The starting design is a nanobody directed at a CdiI immunity protein domain-containing protein from Sutcliffiella. Its structures and binding outcomes are all computed predictions, not measurements.

Target: MVKYEKLINYISYFDNDLVECCSWTSTSKGQFAYPDYEEVFLNFIDECNSTDLIVHDYFEVLKEIDREDYEKKIAEADLHVLKAVLTHYIRAERFSEGSWDYAFKRGIFLKILYRLKELNA

Starting nanobody: QVQLQESGGGLVQAGGSLRLSCVASGRTYRLNLMVWFRQAPGKERKFVAAIYATRTNYAESVKGRFTISRDNAKNTVHLQMNSLKPEDTAVYYCHSKLGSSGPDYWGKGTQVTVSS

This is the structural model for those sequences.
Amino acid sequence: MVKYEKLINYISYFDNDLVECCSWTSTSKGQFAYPDYEEVFLNFIDECNSTDLIVHDYFEVLKEIDREDYEKKIAEADLHVLKAVLTHYIRAERFSEGSWDYAFKRGIFLKILYRLKELNA
Amino acid sequence: QVQLQESGGGLVQAGGSLRLSCVASGRTYRLNLMVWFRQAPGKERKFVAAIYATRTNYAESVKGRFTISRDNAKNTVHLQMNSLKPEDTAVYYCHSKLGSSGPDYWGKGTQVTVSS
Repeated sequence: MVKYEKLINYISYFDNDLVECCSWTSTSKGQFAYPDYEEVFLNFIDECNSTDLIVHDYFEVLKEIDREDYEKKIAEADLHVLKAVLTHYIRAERFSEGSWDYAFKRGIFLKILYRLKELNA
Repeated sequence: QVQLQESGGGLVQAGGSLRLSCVASGRTYRLNLMVWFRQAPGKERKFVAAIYATRTNYAESVKGRFTISRDNAKNTVHLQMNSLKPEDTAVYYCHSKLGSSGPDYWGKGTQVTVSS
């Protein structure tokens, strides 16, 4: 059995230059804009949160790594570090709107999924 | 698979204050937008306030008197209501909708009654 198979199957979604994960919309009268994420992307978020990859102590794991270095750490992360980096990006939208879109466009989720696949090969 | 539960309603004199809470449970990580609506007897539900991440928006009738805030650690959204007026009397509902094709989530509501 391939652990995390449902998540790894999202590689084809993220590795598609024609896909955008959201559009920007407004609350009443156009005074409040926020990203309107696609259902496929929201399903990916839900799937991540249903696994043991999301860890409450991710701040402690990442505290000695500068935030600008998180992306660079993905390629060689062990599972412990990878869980923390994934958790950071999955939780980011509530702290800064559009964080998921930023990570999507930089290929961060794709890099995480490829590394997850390597670790479970 | 999301449930929203309001609390904090009650009876208060005009000029008084109340603090409403909405606790989310279930698949809460897709709930980025949280909205308060209110419904007076015999009237339609009306927008009160919204929060997405740290950004907020208010109906004109409540600006300066109401404050929406969020506690992500507790999956809770609050509505601080100050300088209450009799026209604020309504059932207050917590609401979220994620994505244009996503489901609507509504709480059961909490009654706020402001006496003159």

Residues are numbered sequentially along each chain, not by an antibody scheme. CDR1 lies along the target helix bearing Glu39, Asn43 and Asp46. CDR2 covers the target's Phe32, Tyr34 and the stretch from Glu93 to Glu97, while CDR3 reaches its Asp36. Every substitution is in the binder and is judged against the working design, the best so far.

## Trial 1: positions 27 and 33

Arg27 forms a salt bridge with target Asp46, and Leu33 rests on target Tyr34. What follows from changing arginine 27 to tyrosine and leucine 33 to aspartate?

Prediction: Affinity decreases sharply, and the binder cannot be placed reliably. Losing a charge pair and putting a carboxylate against an aromatic ring could both contribute.

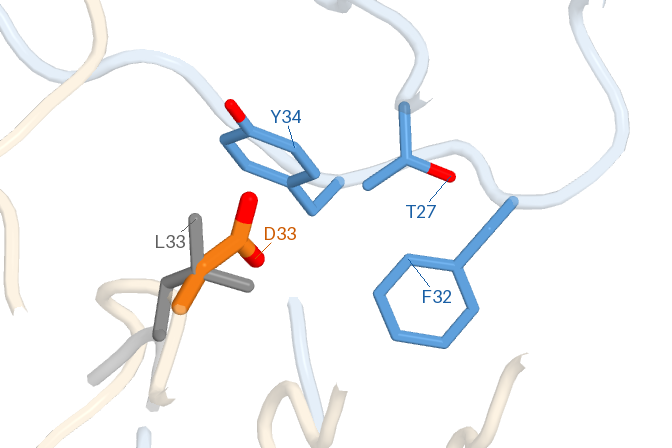
Leucine 33 to aspartate, overlaid on the earlier pose near target Phe32 and Tyr34, with the old side chain gray, the new orange and the target blue. Here and below, any dashes link polar atoms that lie close in one sampled model; the text follows the consensus of the predictions, so the two can differ.

## Trial 2: positions 29 and 52

Tyr29 touches target Asn49. Tyr52 nestles among the target's Phe32, Tyr34, Pro35, Glu93 and Glu97, hydrogen-bonding to Glu93. How do tyrosine 29 to histidine and tyrosine 52 to phenylalanine fare?

Prediction: Affinity falls steeply, leaving the pose uncertain. Phenylalanine lacks the hydroxyl for that bond, though histidine may share the blame.

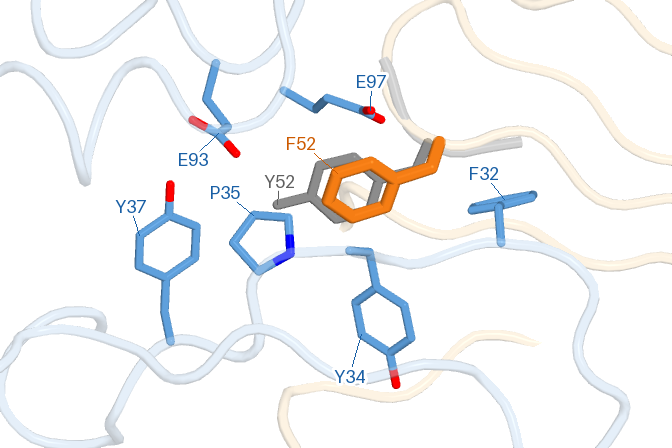
Tyrosine 52 to phenylalanine, with target Phe32, Tyr34 and Glu93.

## Trial 3: positions 33 and 56

Leu33 meets target Tyr34, while Thr56 has no steady partner. What about leucine 33 to tyrosine with threonine 56 to glutamine?

Prediction: There is a large decrease in affinity and no dependable pose. A ring may be too bulky at position 33.

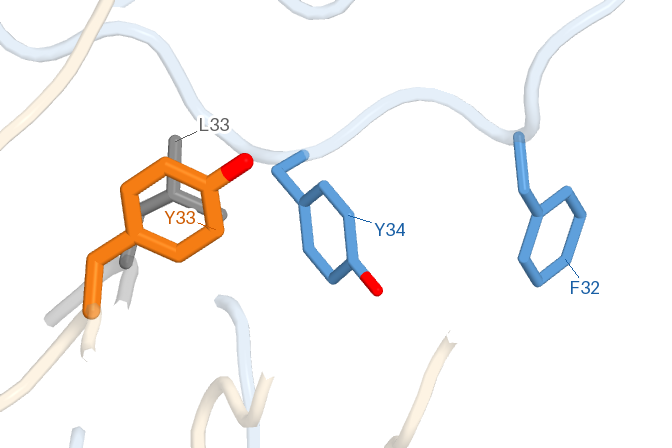
Leucine 33 to tyrosine, beside target Phe32 and Tyr34.

## Trial 4: positions 55 and 57

Arg55 and Asn57 both lean on target Phe32, and Arg55 pairs with target Glu97. What happens with arginine 55 to tyrosine and asparagine 57 to tyrosine?

Prediction: Affinity drops heavily, and the docking becomes unclear. The two rings may crowd Phe32, and neither can replace the salt bridge.

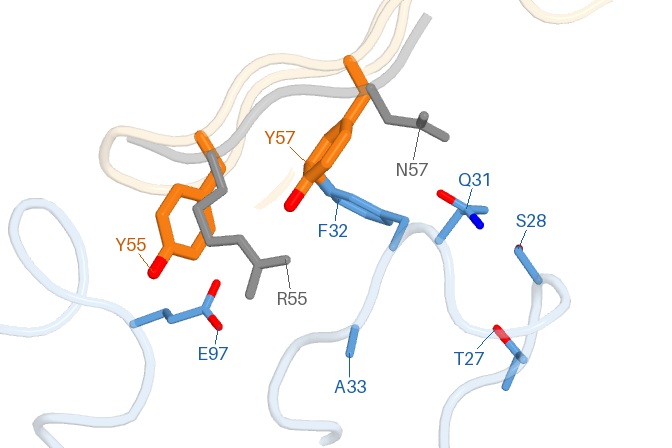
Arginine 55 and asparagine 57, each to tyrosine, near target Gln31, Phe32 and Glu97.

## Trial 5: positions 53 and 99

Ala53 sits against target Arg94, Ser96 and Glu97, and Gly99 makes a backbone hydrogen bond with target Asp36. What do alanine 53 to leucine and glycine 99 to arginine do?

Prediction: Affinity decreases greatly, with no trustworthy placement. Either site may lack room for a larger side chain.

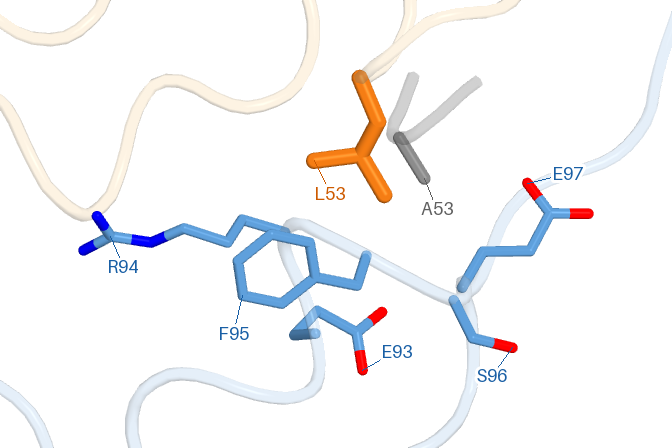
Alanine 53 to leucine, facing target Glu93 through Glu97.

## Trial 6: positions 29 and 30

Tyr29 touches target Asn49. Arg30 bridges to the target's Glu39 and Asp46, hydrogen-bonds to Asn43 and lies on Leu42. Where do tyrosine 29 to asparagine and arginine 30 to glycine lead?

Prediction: Affinity increases, and both substitutions enter the working design. Asn29 keeps the Asn49 contact and hydrogen-bonds to Asp46, while Gly30 only grazes Leu42. Arg27 gains a bond to Asn43, although two backbone bonds to target Arg94 disappear. Smaller residues may let the loop settle better, outweighing the lost salt bridges.

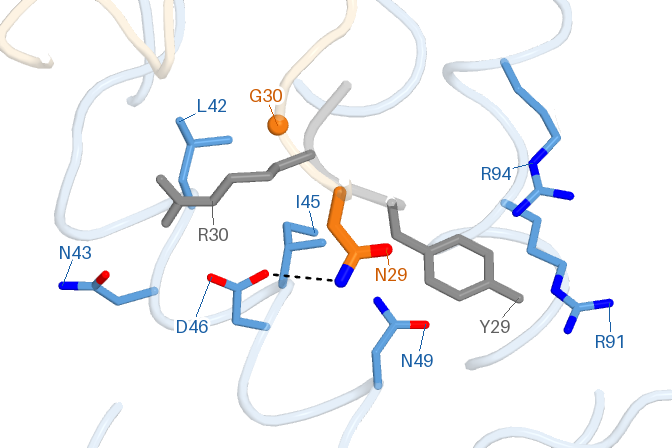
Tyrosine 29 to asparagine and arginine 30 to glycine, along target Leu42, Asn43, Asp46 and Asn49.

## Trial 7: positions 33 and 53

Leu33 contacts target Tyr34, and Ala53 now touches target Phe95 and Ser96. What comes of leucine 33 to isoleucine and alanine 53 to serine?

Prediction: Affinity decreases. Ile33 adds contact with target Phe32, and Ser53 bonds to the target backbone at Glu93 and Glu97. However, position 53 leaves Phe95, and Asn57 loses contacts with target Thr27 and Gln31. The new bonds may not repay the cost of burying a hydroxyl.

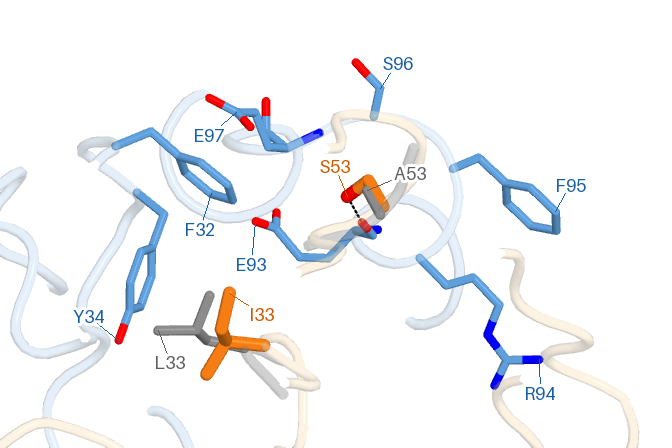
Alanine 53 to serine and leucine 33 to isoleucine, with target Phe32, Tyr34, Glu93 and Glu97.

## Trial 8: positions 33 and 97

Leu33 still lies on target Tyr34, and the binder's Lys97 has no lasting contact. How does leucine 33 to isoleucine fare alongside lysine 97 to arginine?

Prediction: Affinity is essentially unchanged, so the working design stays. Arg97 gains a salt bridge with target Asp36 and Ile33 reaches target Phe32, but Asn57 loses the same contacts as before. These effects may cancel.

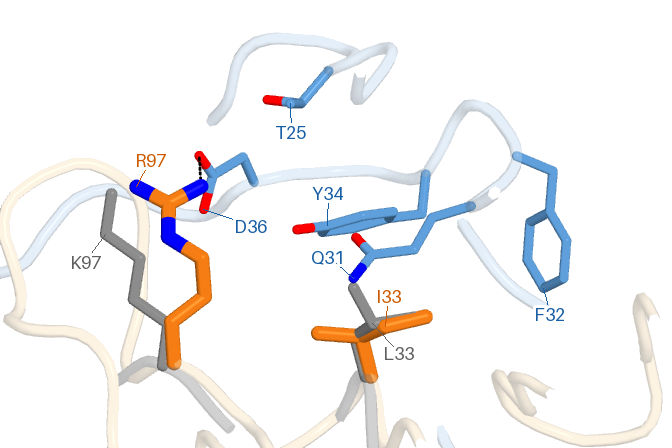
Leucine 33 to isoleucine and lysine 97 to arginine, near target Phe32, Tyr34 and Asp36.

## Trial 9: positions 52 and 99

Tyr52 fills its site beside target Tyr34 and Glu93, while Gly99 skims target Asp36, Tyr37 and Leu42. What about tyrosine 52 to asparagine with glycine 99 to methionine?

Prediction: A steep decrease in affinity leaves the pose unresolved. Asparagine is probably too short to replace tyrosine, and methionine may crowd CDR3.

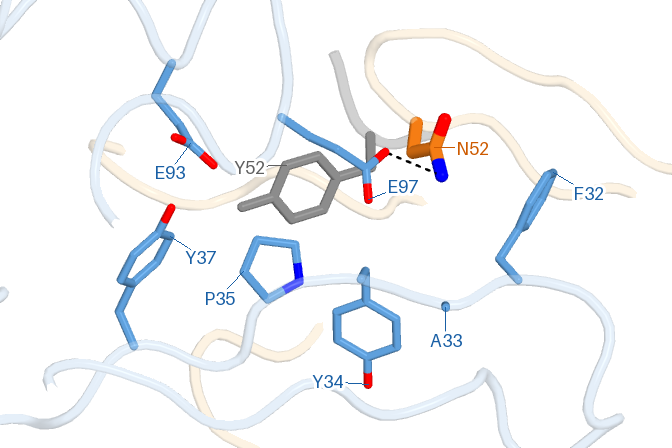
Tyrosine 52 to asparagine, among target Phe32, Tyr34, Pro35 and Glu93.

## Trial 10: positions 29 and 55

Asn29 bonds to target Asp46, and Arg55 spans target Phe32 and Glu97. What follows from asparagine 29 to lysine and arginine 55 to valine?

Prediction: Affinity is much lower, and the placement is doubtful. Valine has neither the reach nor the charge for Glu97, though lysine could also disturb CDR1.

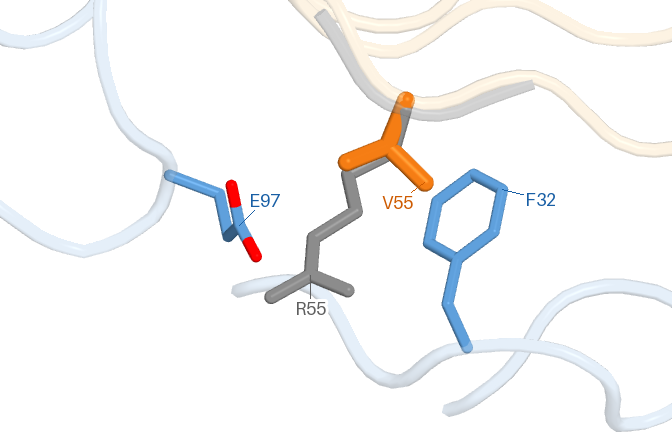
Arginine 55 to valine, overlaid on the earlier pose beside target Phe32 and Glu97.

## Trial 11: positions 27 and 53

Arg27 holds target Asn43 and Asp46, and Ala53 adjoins target Phe95 and Ser96. What happens with arginine 27 to histidine and alanine 53 to tryptophan?

Prediction: Affinity decreases severely, and no reliable complex emerges. Histidine is mostly uncharged, and tryptophan probably overfills its site.

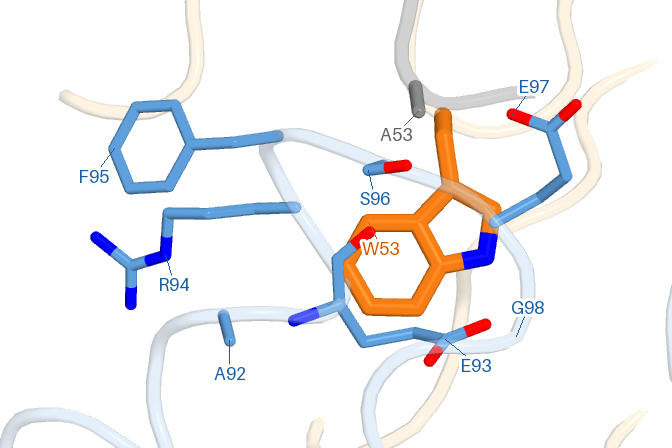
Alanine 53 to tryptophan, overlaid on the earlier pose against target Glu93 through Glu97.

## Trial 12: positions 54 and 57

Thr54 brushes target Phe95, while Asn57 bonds to target Thr27 and Gln31. How do threonine 54 to aspartate and asparagine 57 to phenylalanine fare?

Prediction: Affinity falls a long way, with the pose in doubt. Phenylalanine cannot make those side-chain bonds, and aspartate adds negative charge near an acidic surface.

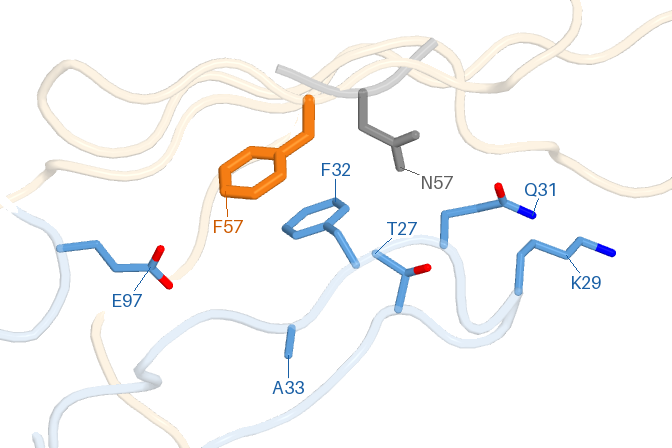
Asparagine 57 to phenylalanine, near target Thr27, Gln31 and Phe32.

## Trial 13: positions 27 and 100

Arg27 engages target Asn43 and Asp46, and Ser100 makes backbone bonds with target Asp36 and Tyr37. What do arginine 27 to histidine and serine 100 to asparagine do?

Prediction: The decrease in affinity is large. His27 finds no steady partner, Asn29 loses its bond to Asp46, and Asn100 keeps Asp36 but not Tyr37. Both loops seem to loosen.

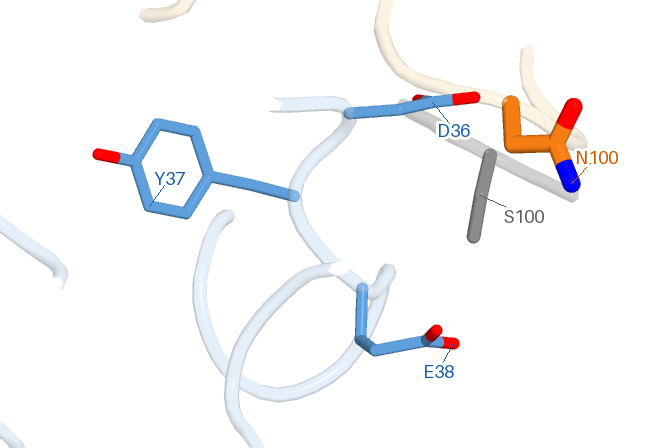
Serine 100 to asparagine, beside target Asp36, Tyr37 and Glu38.

## Trial 14: positions 32 and 54

Asn32 only grazes target Tyr37, Glu93 and Trp100, and Thr54 brushes target Phe95. What comes of asparagine 32 to leucine and threonine 54 to arginine?

Prediction: Affinity increases, and the working design takes both. Leu32 presses against all three neighbors, while Arg54 remains marginal. Hydrophobic contact with the two rings is a plausible cause, though arginine's charge may also help.

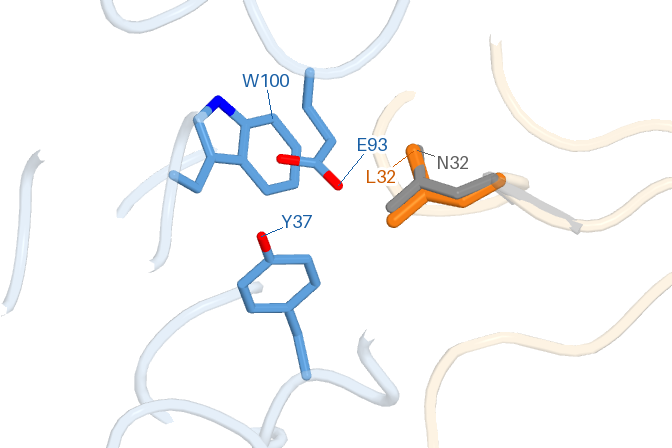
Asparagine 32 to leucine, with target Tyr37, Glu93 and Trp100.

## Trial 15: positions 33 and 54

Leu33 rests on target Tyr34, and Arg54 is in faint contact with target Phe95. What about leucine 33 to isoleucine with arginine 54 to glycine?

Prediction: Affinity decreases sharply. Ile33 again adds target Phe32, and Gly54 has no steady contact. The contacts do not explain so large a loss; glycine may make CDR2 too flexible.

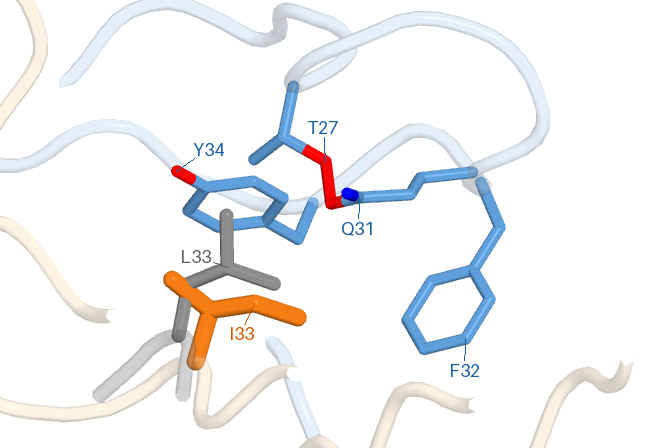
Leucine 33 to isoleucine, near target Phe32 and Tyr34.

## Trial 16: positions 56 and 57

Thr56 skims target Phe32, and Asn57 now lies against target Gln31 and Phe32. Where do threonine 56 to lysine and asparagine 57 to serine lead?

Prediction: Affinity increases, and both are kept. Ser57 hydrogen-bonds to Gln31, while Lys56 stays peripheral. The binder's Tyr58 gains a backbone bond to Gln31, and Tyr52 bonds to the backbone of target Pro35. The smaller serine may let CDR2 sit closer, though lysine's part cannot be separated.

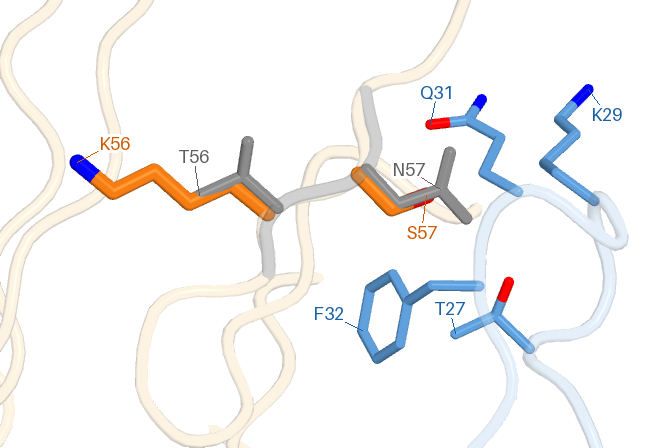
Asparagine 57 to serine and threonine 56 to lysine, by target Gln31 and Phe32.

## The resulting design

The best design comes from trial 16 and carries Asn29, Gly30, Leu32, Arg54, Lys56 and Ser57. Its predicted affinity is far above that of the start, and its interface is modelled with confidence.

Final nanobody: QVQLQESGGGLVQAGGSLRLSCVASGRTNGLLLMVWFRQAPGKERKFVAAIYARRKSYAESVKGRFTISRDNAKNTVHLQMNSLKPEDTAVYYCHSKLGSSGPDYWGKGTQVTVSS

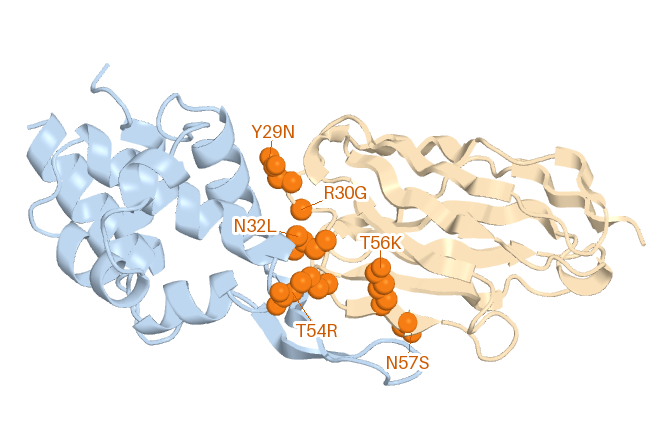
The final complex, with the target pale blue, the binder pale orange and the substituted side chains as orange spheres.

## What this target wants

Substitutions came in pairs, so each preference is an inference. In CDR1, the predictions favor Arg27 and Asn29 around target Asp46, with glycine at 30. They also favor leucines at 32 and 33, against the target's Tyr37, Trp100, Phe32 and Tyr34.

In CDR2, they favor Tyr52 for both its ring and its bond to target Glu93, a small nonpolar Ala53, Arg55 for target Glu97, and a small polar residue at 57 for target Gln31. Positive charge is accommodated at 54 and 56. In CDR3, Gly99 and Ser100 suit the close approach to target Asp36 and Tyr37.

The predictions argue against bulk at 53, 57 and 99, aspartate at 33 or 54, tyrosine at 33, glycine at 54, and replacing Arg27, Tyr52 or Arg55.